Designing a minibinder against a bacterial InsJ-like protein

The target is the bacterial insertion element IS150 protein InsJ-like helix-turn-helix domain-containing protein.

Target sequence: MAPPSKPDSKPLSLAESGTVNPHAQDVQDAAFIDSDFFDPRDLVQVRYEMLRRVRTEGQTIVDIATRFGVSRPTFYKAQADFEREGLAGLLPVKRGPHGPHKITDEVMAFIEAARAQEEGLDAQGLVERIAQHFGLAVHRRTVERALARSKKKRR

Starting binder: SMKEELLKAMLELAKKNGFTEEEIEKMEKEMREWVDGIKEFTESDAEILGKMFERAIRSLAEKKQ

Folding the sequences together gives this model.
């Protein structure tokens, strides 16, 4: 705990949020090298940007994996995790068994009833309630998407 | 929208930390590209992006001292 010669609170913040990139030194992308806003130490930033470049800018997986210092299998795993869990899937935490990707009508009715009884019940609380009531492990983002889609339903 | 509320909050944070309008415009472009790259943007996405953006803004502000 030596005092720093200059202030830099970011390593502590990354450690506290569990988002340290252990392979920061392997990131060779120009944006991360040349920009202070991008930081190769931020795991979420690195993983999201590599996925975004392929998905929205049409860059190839091979080129992006090389520039971001990841293997192609690591890229595909991050991609699948992101599809399933959104940004939470890019965190380094251990992932348990996967629940269903889609909420059934029975589960959705339970969600609506629970929210009618408890104002402010968020998606994380619903995940816990679904696990308790049905024995199902659904992802937080799956619940969030289901809630957002029920507001836009026009059939 | 949650996207616009997040961006507004981050731009206000950058102004409080003394960044110029030119610096803020560059930050906004970058943050908007990231936000717009997420299809069904949810509260959990906003929380994680918000922490990520805040870390970047505060780190840059510390370096300006």
């Amino acid at each position: 705990m030596a005092p720093p010669s200059k202030p830099d609170s970011k390593p502590l913040s990354l450690a506290e949020s569990g988002t340290v990139n252990p392979h920061a030194q392997d990131v060779q992308d120009a944006a991360f090298i040349d920009s202070d806003f991008f930081d190769p130490r931020d795991l979420v930033q690195v993983r999201y940007e590599m996925l975004r470049r392929v998905r929205t800018e049409g860059q190839t997986i091979v080129d992006i994996a090389t520039r971001f210092g990841v293997s192609r299998p690591t890229f595909y795993k991050a991609q699948a995790d992101f599809e399933r869990e959104g940004l939470a899937g890019l965190l380094p935490v251990k992932r348990g068994p996967h629940g269903p990707h889609k909420i059934t009508d029975e589960v959705m009715a339970f969600i609506e009833a629970a929210r009618a009884q408890e104002e402010g019940l968020d998606a994380q609380g619903l995940v816990e309630r679904i696990a308790q009531h049905f024995g199902l492990a659904v992802h937080r983002r799956t619940v969030e998407r289901a809630l957002a889609r029920s507001k836009k339903k026009r059939r | 929208s949650m996207k616009e509320e997040l961006l507004k909050a981050m731009l206000e944070l950058a102004k409080k930390n003394g960044f110029t309008e030119e610096e803020i415009e560059k930050m906004e472009k970058e943050m908007r590209e990231w936000v717009d790259g997420i299809k069904e943007f949810t509260e959990s996405d906003a929380e994680i992006l918000g922490k990520m953006f805040e870390r970047a803004i505060r780190s840059l502000a510390e370096k300006k001292q």

All structures and outcomes are computed rather than measured, with changes in binding judged by how a structure prediction model scores each candidate's interface.

1. Problem: How does the starting binder fare with p.Asp45Phe and p.Lys63His, both in helix 3? Solution: It becomes a far poorer predicted binder, so the start remains the running best. Originally, Asp45 packs against target Leu87 and hydrogen-bonds to its backbone, while Lys63 forms a salt bridge with target Asp36. The candidate cannot be placed reliably on the target. Losing either polar contact could matter, but this pair does not separate their effects.

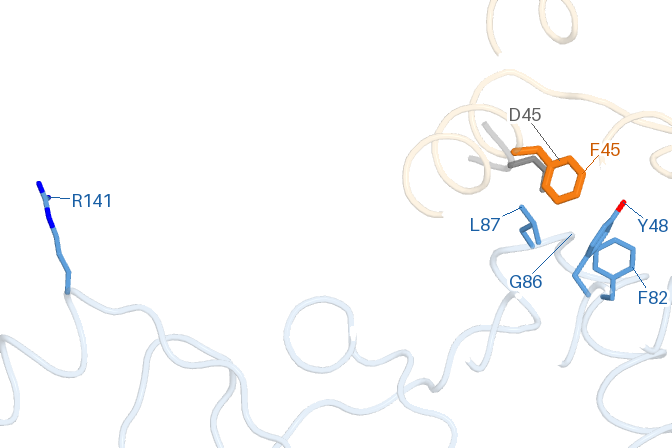
The p.Asp45Phe site, with the old side chain gray, the new one orange and target residues, including Gly86, Leu87 and Arg141, blue. Here and below, any dashes link polar atoms that lie close in one sampled model; a bond that most other predictions lack is treated as absent in the text.

2. Problem: What does p.Met27Phe do in helix 2? Solution: It is predicted to be helpful and is carried forward. Met27 only grazes target Phe37, whereas Phe27 packs against it, suggesting that an aromatic partner suits this ring. Binder Trp34 also gains contact with target Phe37, while binder Ala56 and Leu60 lose it.

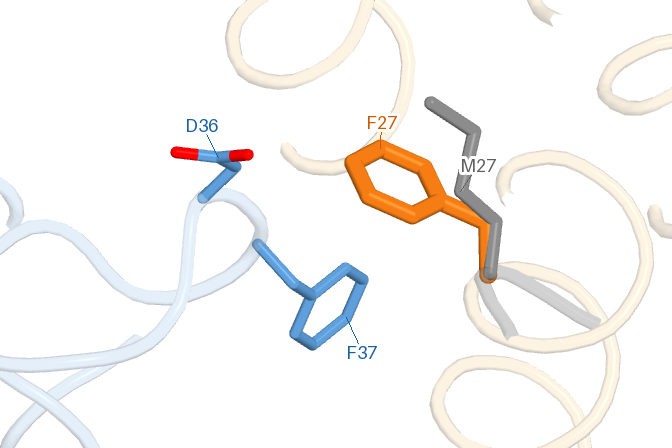
The replacement p.Met27Phe beside target Asp36 and Phe37.

3. Problem: Does p.Trp34Ser, also in helix 2, help or harm? Solution: The candidate is superior by the score and becomes the running best. Trp34 lies against target Phe37, Phe38, Gln45, Tyr48, Glu49 and Arg52, and hydrogen-bonds to that glutamate. Ser34 keeps only the hydrogen bond from its backbone to target Tyr48. Elsewhere, binder Ile38 reaches target Phe82 and binder Ala56 regains target Phe37, though binder Lys39 leaves target Arg55. Despite its many contacts, the bulky tryptophan may keep the rest of the binder from settling.

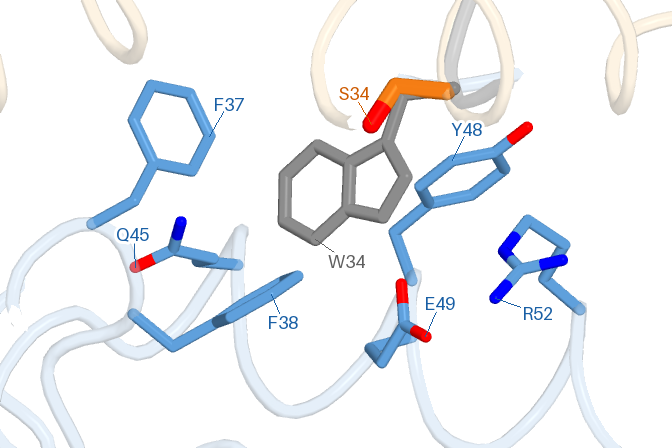
The replacement p.Trp34Ser among target residues including Phe38, Gln45, Tyr48 and Glu49.

4. Problem: In helix 3, what follows from p.Glu62Tyr? Solution: It is predicted to be harmless but brings no clear gain, so it is not kept. Glu62 hydrogen-bonds to the backbone and side chain of target Ser9, close to the like charge of target Asp8. Tyr62 instead rests on target Lys6, Pro7 and Asp8. This packing may offset the lost bonds, although distant contacts change too, including a new salt bridge from binder Glu40 to target Arg145.

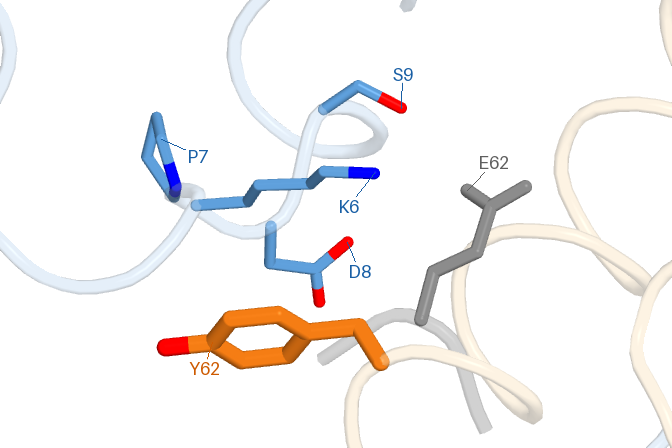
The replacement p.Glu62Tyr with target Lys6, Pro7, Asp8 and Ser9.

5. Problem: What if p.Glu62Arg reverses the charge there? Solution: The result is a poorer predicted binder, and Glu62 stays. Arginine removes the like-charge pairing with target Asp8 and still hydrogen-bonds to target Ser9, but no longer to its backbone. Unlike tyrosine, it gains no packing in return, which may explain the decline.

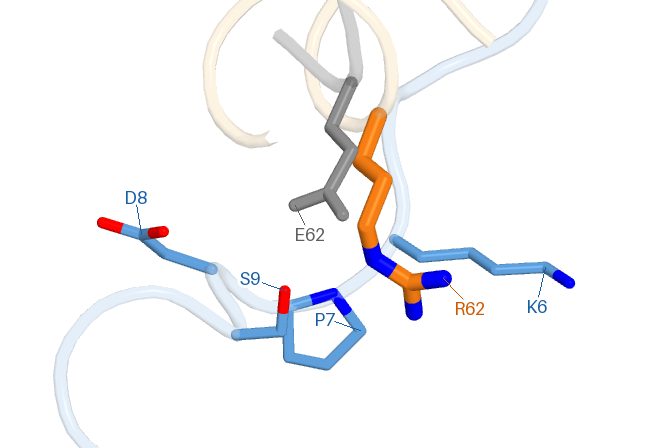
The replacement p.Glu62Arg near target Asp8 and Ser9.

6. Problem: How do p.Asp45Trp and p.Ala56Gln fare together in helix 3? Solution: They are predicted to be very harmful, and neither is kept. In the running best, Asp45 bonds to the backbone of target Leu87 and Ala56 sits against target Phe37. The candidate's placement is too uncertain to read new contacts. Either larger side chain might crowd the interface, but neither can be singled out.

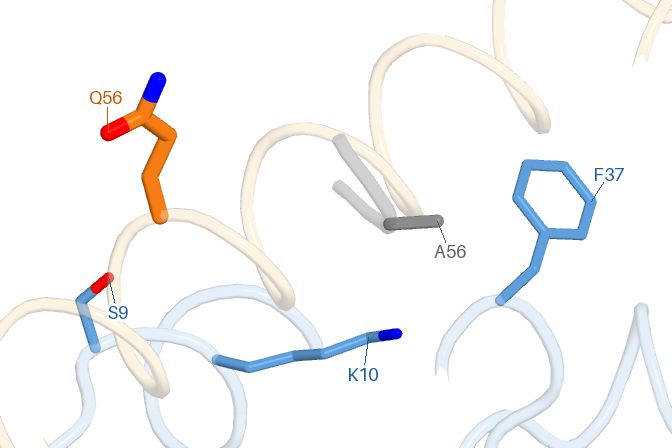
The replacement p.Ala56Gln with target Ser9, Lys10 and Phe37, the candidate laid onto the earlier design's pose.

7. Problem: What comes of shortening a helix 3 side chain through p.Glu62Asp? Solution: By the score, this candidate is inferior to the running best and is set aside. Asp62 packs against target Lys6 and forms a salt bridge with it, but gives up glutamate's hydrogen bonds to target Ser9. The shorter acid may not reach the serine, and pairing with a flexible lysine seems insufficient compensation.

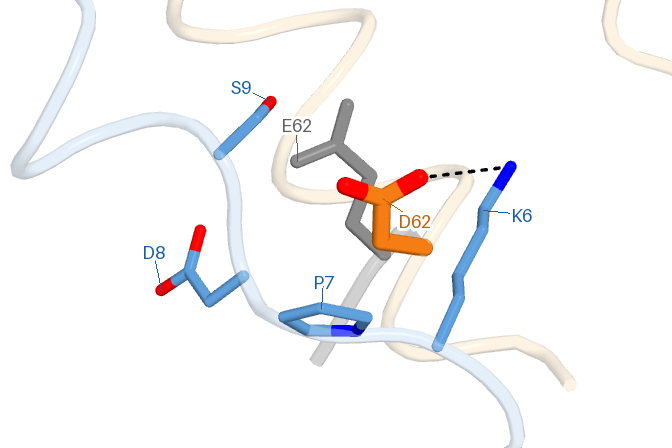
The replacement p.Glu62Asp alongside target Lys6 through Ser9.

8. Problem: What is the effect of p.Asp45Met alone in helix 3? Solution: It gives a much poorer predicted binder, so Asp45 remains. No dependable bound arrangement emerges. Methionine could in principle pack against target Leu87, but it is a weak hydrogen-bond partner, so the loss of aspartate's bond to that residue's backbone is a likely cause.

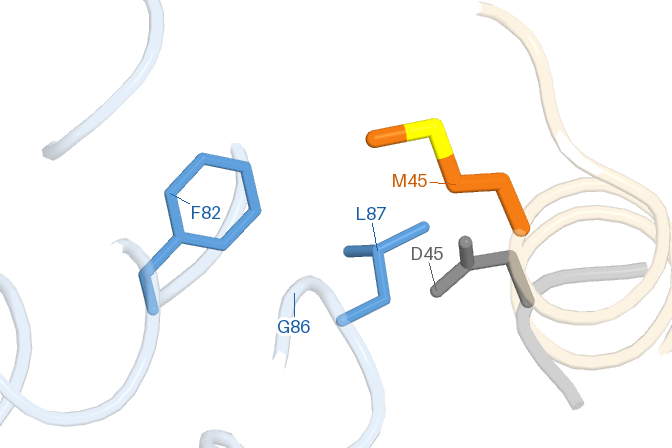
The replacement p.Asp45Met with target Phe82, Gly86 and Leu87.

9. Problem: How does the branched side chain of p.Asp45Leu compare with the running best? Solution: It is far inferior by the score and is dropped. Again the model cannot settle on how the partners meet. Phenylalanine, tryptophan, methionine and leucine all lack aspartate's carboxylate, which suggests that bonding to the backbone of target Leu87 matters more here than hydrophobic surface.

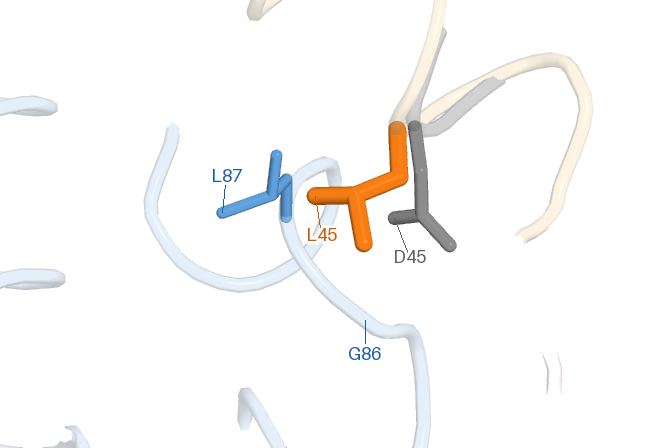
The replacement p.Asp45Leu by target Gly86 and Leu87, the candidate superimposed on the earlier design's pose.

10. Problem: One turn further along helix 3, what does p.Leu49Arg do? Solution: It is predicted to be harmful, and Leu49 is retained. Leucine packs against target Leu87, whereas arginine lies against target Phe38 and forms a salt bridge with target Glu49, near the like charge of target Arg52. The binder shifts: its Ser34 loses the bond to target Tyr48, and its Ile38 leaves target Tyr48 and Phe82. The new contacts apparently do not repay the disruption of this hydrophobic cluster.

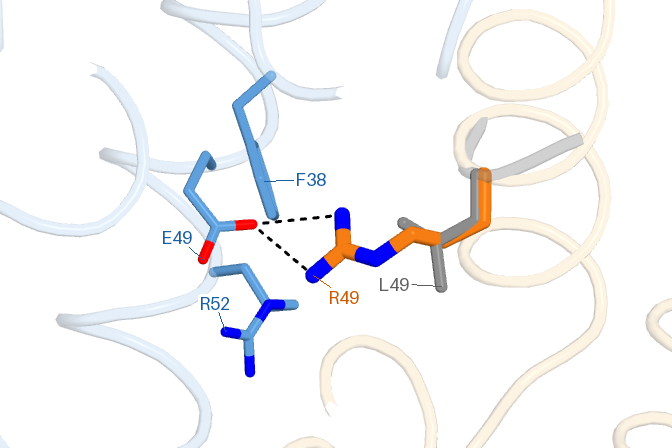
The replacement p.Leu49Arg with target Phe38, Glu49 and Arg52, the old binder laid onto the new pose.

11. Problem: What happens with p.Glu30Leu in helix 2 and p.Lys39Pro in the following loop? Solution: This is a far better predicted binder, and both replacements join the running best. Like Glu30, Leu30 touches target Phe37 and Phe38, but it places no charge against their rings. Lys39 has no steady contact, whereas Pro39 packs against target Arg55 and Phe82 and hydrogen-bonds through its backbone to target Arg141. A better hydrophobic match and a stiffer loop may both contribute, in unknown shares.

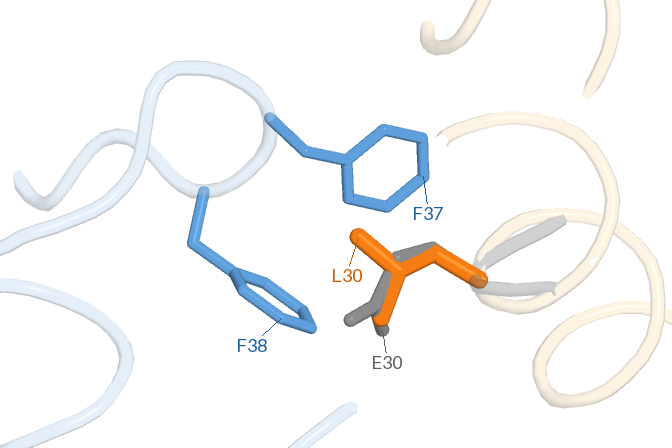
The replacement p.Glu30Leu with target Phe37 and Phe38, the old binder superimposed on the new pose.

12. Problem: How does the design respond to p.Met52His and p.Glu62Gln in helix 3? Solution: The pair is predicted to be very harmful and is discarded. Met52 packs against target Val44 and Gln45; His52 keeps the valine contact but trades the glutamine for packing and a hydrogen bond with target Asp42. Gln62 preserves glutamate's bonds to target Ser9. Suspicion therefore leans toward the polar ring replacing a flexible hydrophobic chain, though neither replacement is tested alone.

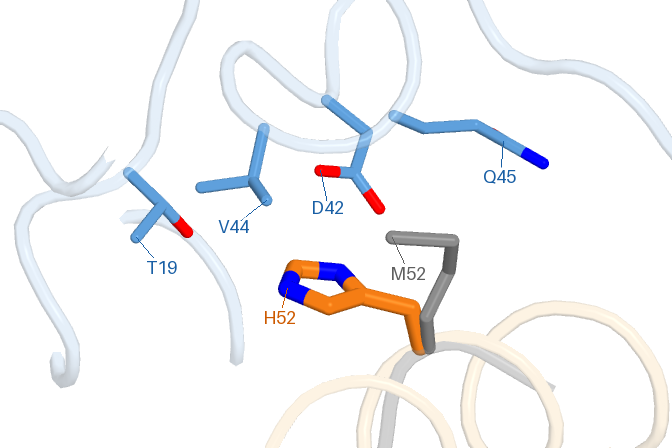
The replacement p.Met52His among target Thr19, Asp42, Val44 and Gln45.

13. Problem: In helix 2, what does p.Glu33Asp change? Solution: The candidate is about level by the score, and the running best stands. Either acid only brushes target Tyr48 and Arg52, so shortening the side chain probably has little to disturb.

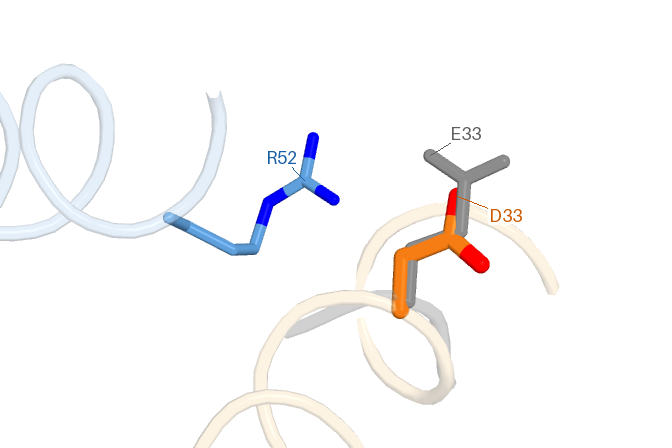
The replacement p.Glu33Asp near target Arg52.

14. Problem: What about p.Glu33Ser with p.Gly37Asp in the same helix? Solution: Together they make a much poorer predicted binder, and neither is carried forward. Ser33, like Glu33, hardly engages the target. Gly37 hydrogen-bonds through its backbone to target Arg55; Asp37 instead forms a salt bridge with that arginine, hydrogen-bonds to target Tyr48 and packs against target Arg52 and Thr56. These favorable-looking contacts do not explain the result.

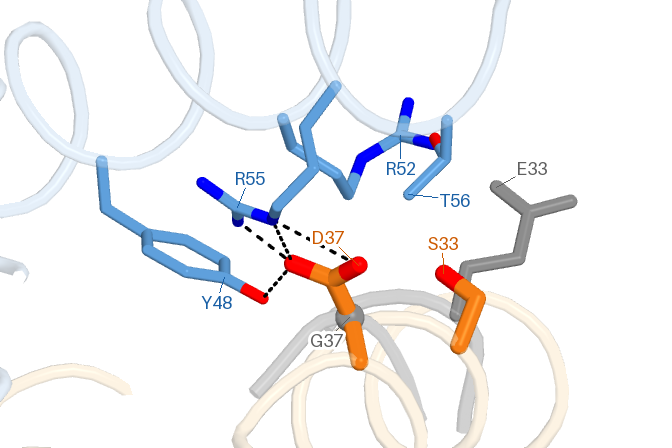
The replacements p.Gly37Asp and p.Glu33Ser with target Tyr48, Arg52, Arg55 and Thr56.

15. Problem: How do the helix 2 neighbors p.Leu30Ser and p.Met31Trp fare? Solution: Far inferior by the score, this candidate is set aside. Leu30 covers target Phe37 and Phe38, and Met31 also meets target Phe37. Ser30 scarcely reaches that ring, and Trp31 makes no lasting target contact. Binder Gly37 also loses its bond to target Arg55. Uncovering the aromatic patch is a plausible cause, though the blame cannot be divided.

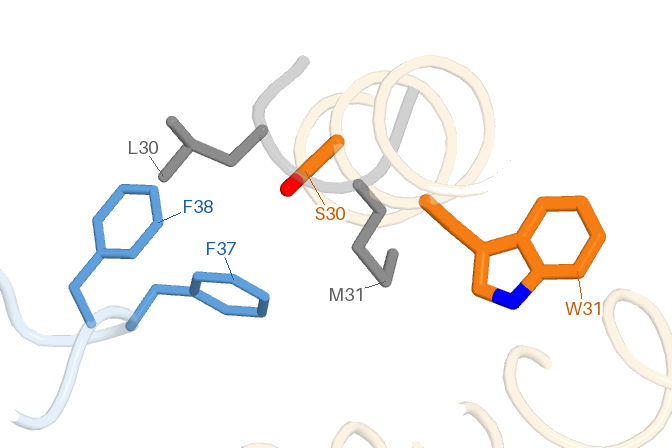
The replacements p.Leu30Ser and p.Met31Trp beside target Phe37 and Phe38.

16. Problem: What does p.Leu30Trp do on its own in helix 2? Solution: It is predicted to be harmful, so Leu30 stays. Tryptophan still packs against target Phe37 and Phe38, but its surroundings rearrange. Binder Phe19 and Lys26 gain contact with target Phe37 as binder Met31 loses it. Binder Phe27 parts from target Asp36, and binder Gly37 from target Arg55. The larger ring probably displaces useful neighboring contacts.

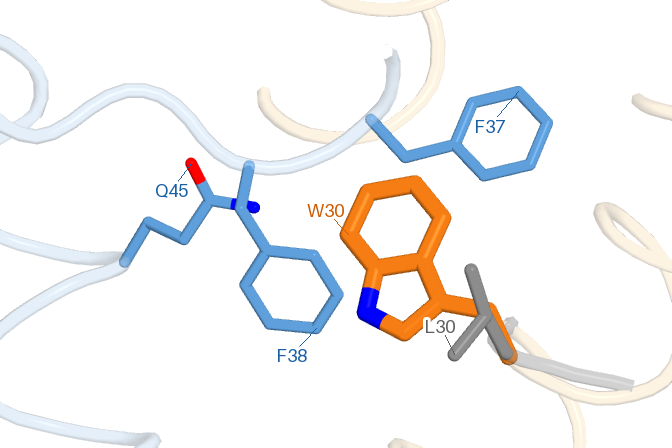
The replacement p.Leu30Trp with target Phe37, Phe38 and Gln45.

The best design overall is candidate 11, a far better predicted binder than the start, with a confidently modelled interface. It carries p.Met27Phe, p.Glu30Leu, p.Trp34Ser and p.Lys39Pro.

Final binder: SMKEELLKAMLELAKKNGFTEEEIEKFEKLMRESVDGIPEFTESDAEILGKMFERAIRSLAEKKQ

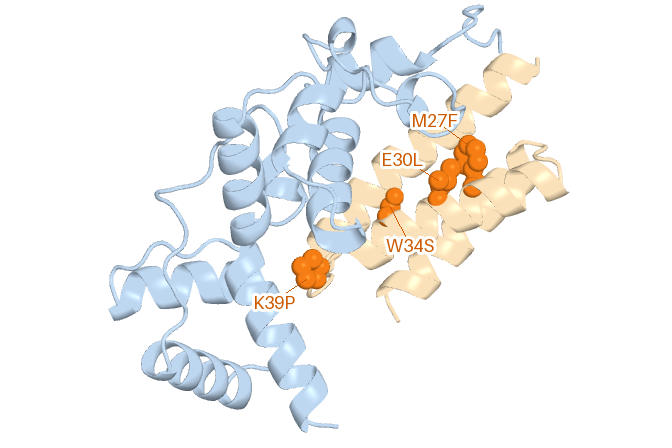
The whole final complex, with the target pale blue, the binder pale orange and side chains that differ from the start as orange spheres.

The predictions favor well-fitted hydrophobic cover for target Phe37 and Phe38, supplied by binder Phe27, Leu30 and Met31, with a small serine at binder position 34. Around target Tyr48, Phe82 and Leu87, the favored design packs its Ile38, Pro39, Ile48 and Leu49, while its Met52 rests on target Val44 and Gln45. The clearest polar preference is binder Asp45, which bonds to the backbone of target Leu87 and, in the final complex, pairs with target Arg141. At binder position 62, glutamate bonded to target Ser9 and tyrosine packed nearby serve about equally.

The predictions disfavor hydrophobic residues at binder position 45, tryptophan at 30 or 34, arginine at 49, and arginine or aspartate at 62. They also support keeping binder Met31, Gly37, Met52 and Ala56, though only through paired replacements. A new salt bridge or extra packing is no assurance of better predicted binding when it costs backbone hydrogen bonds or an existing hydrophobic fit.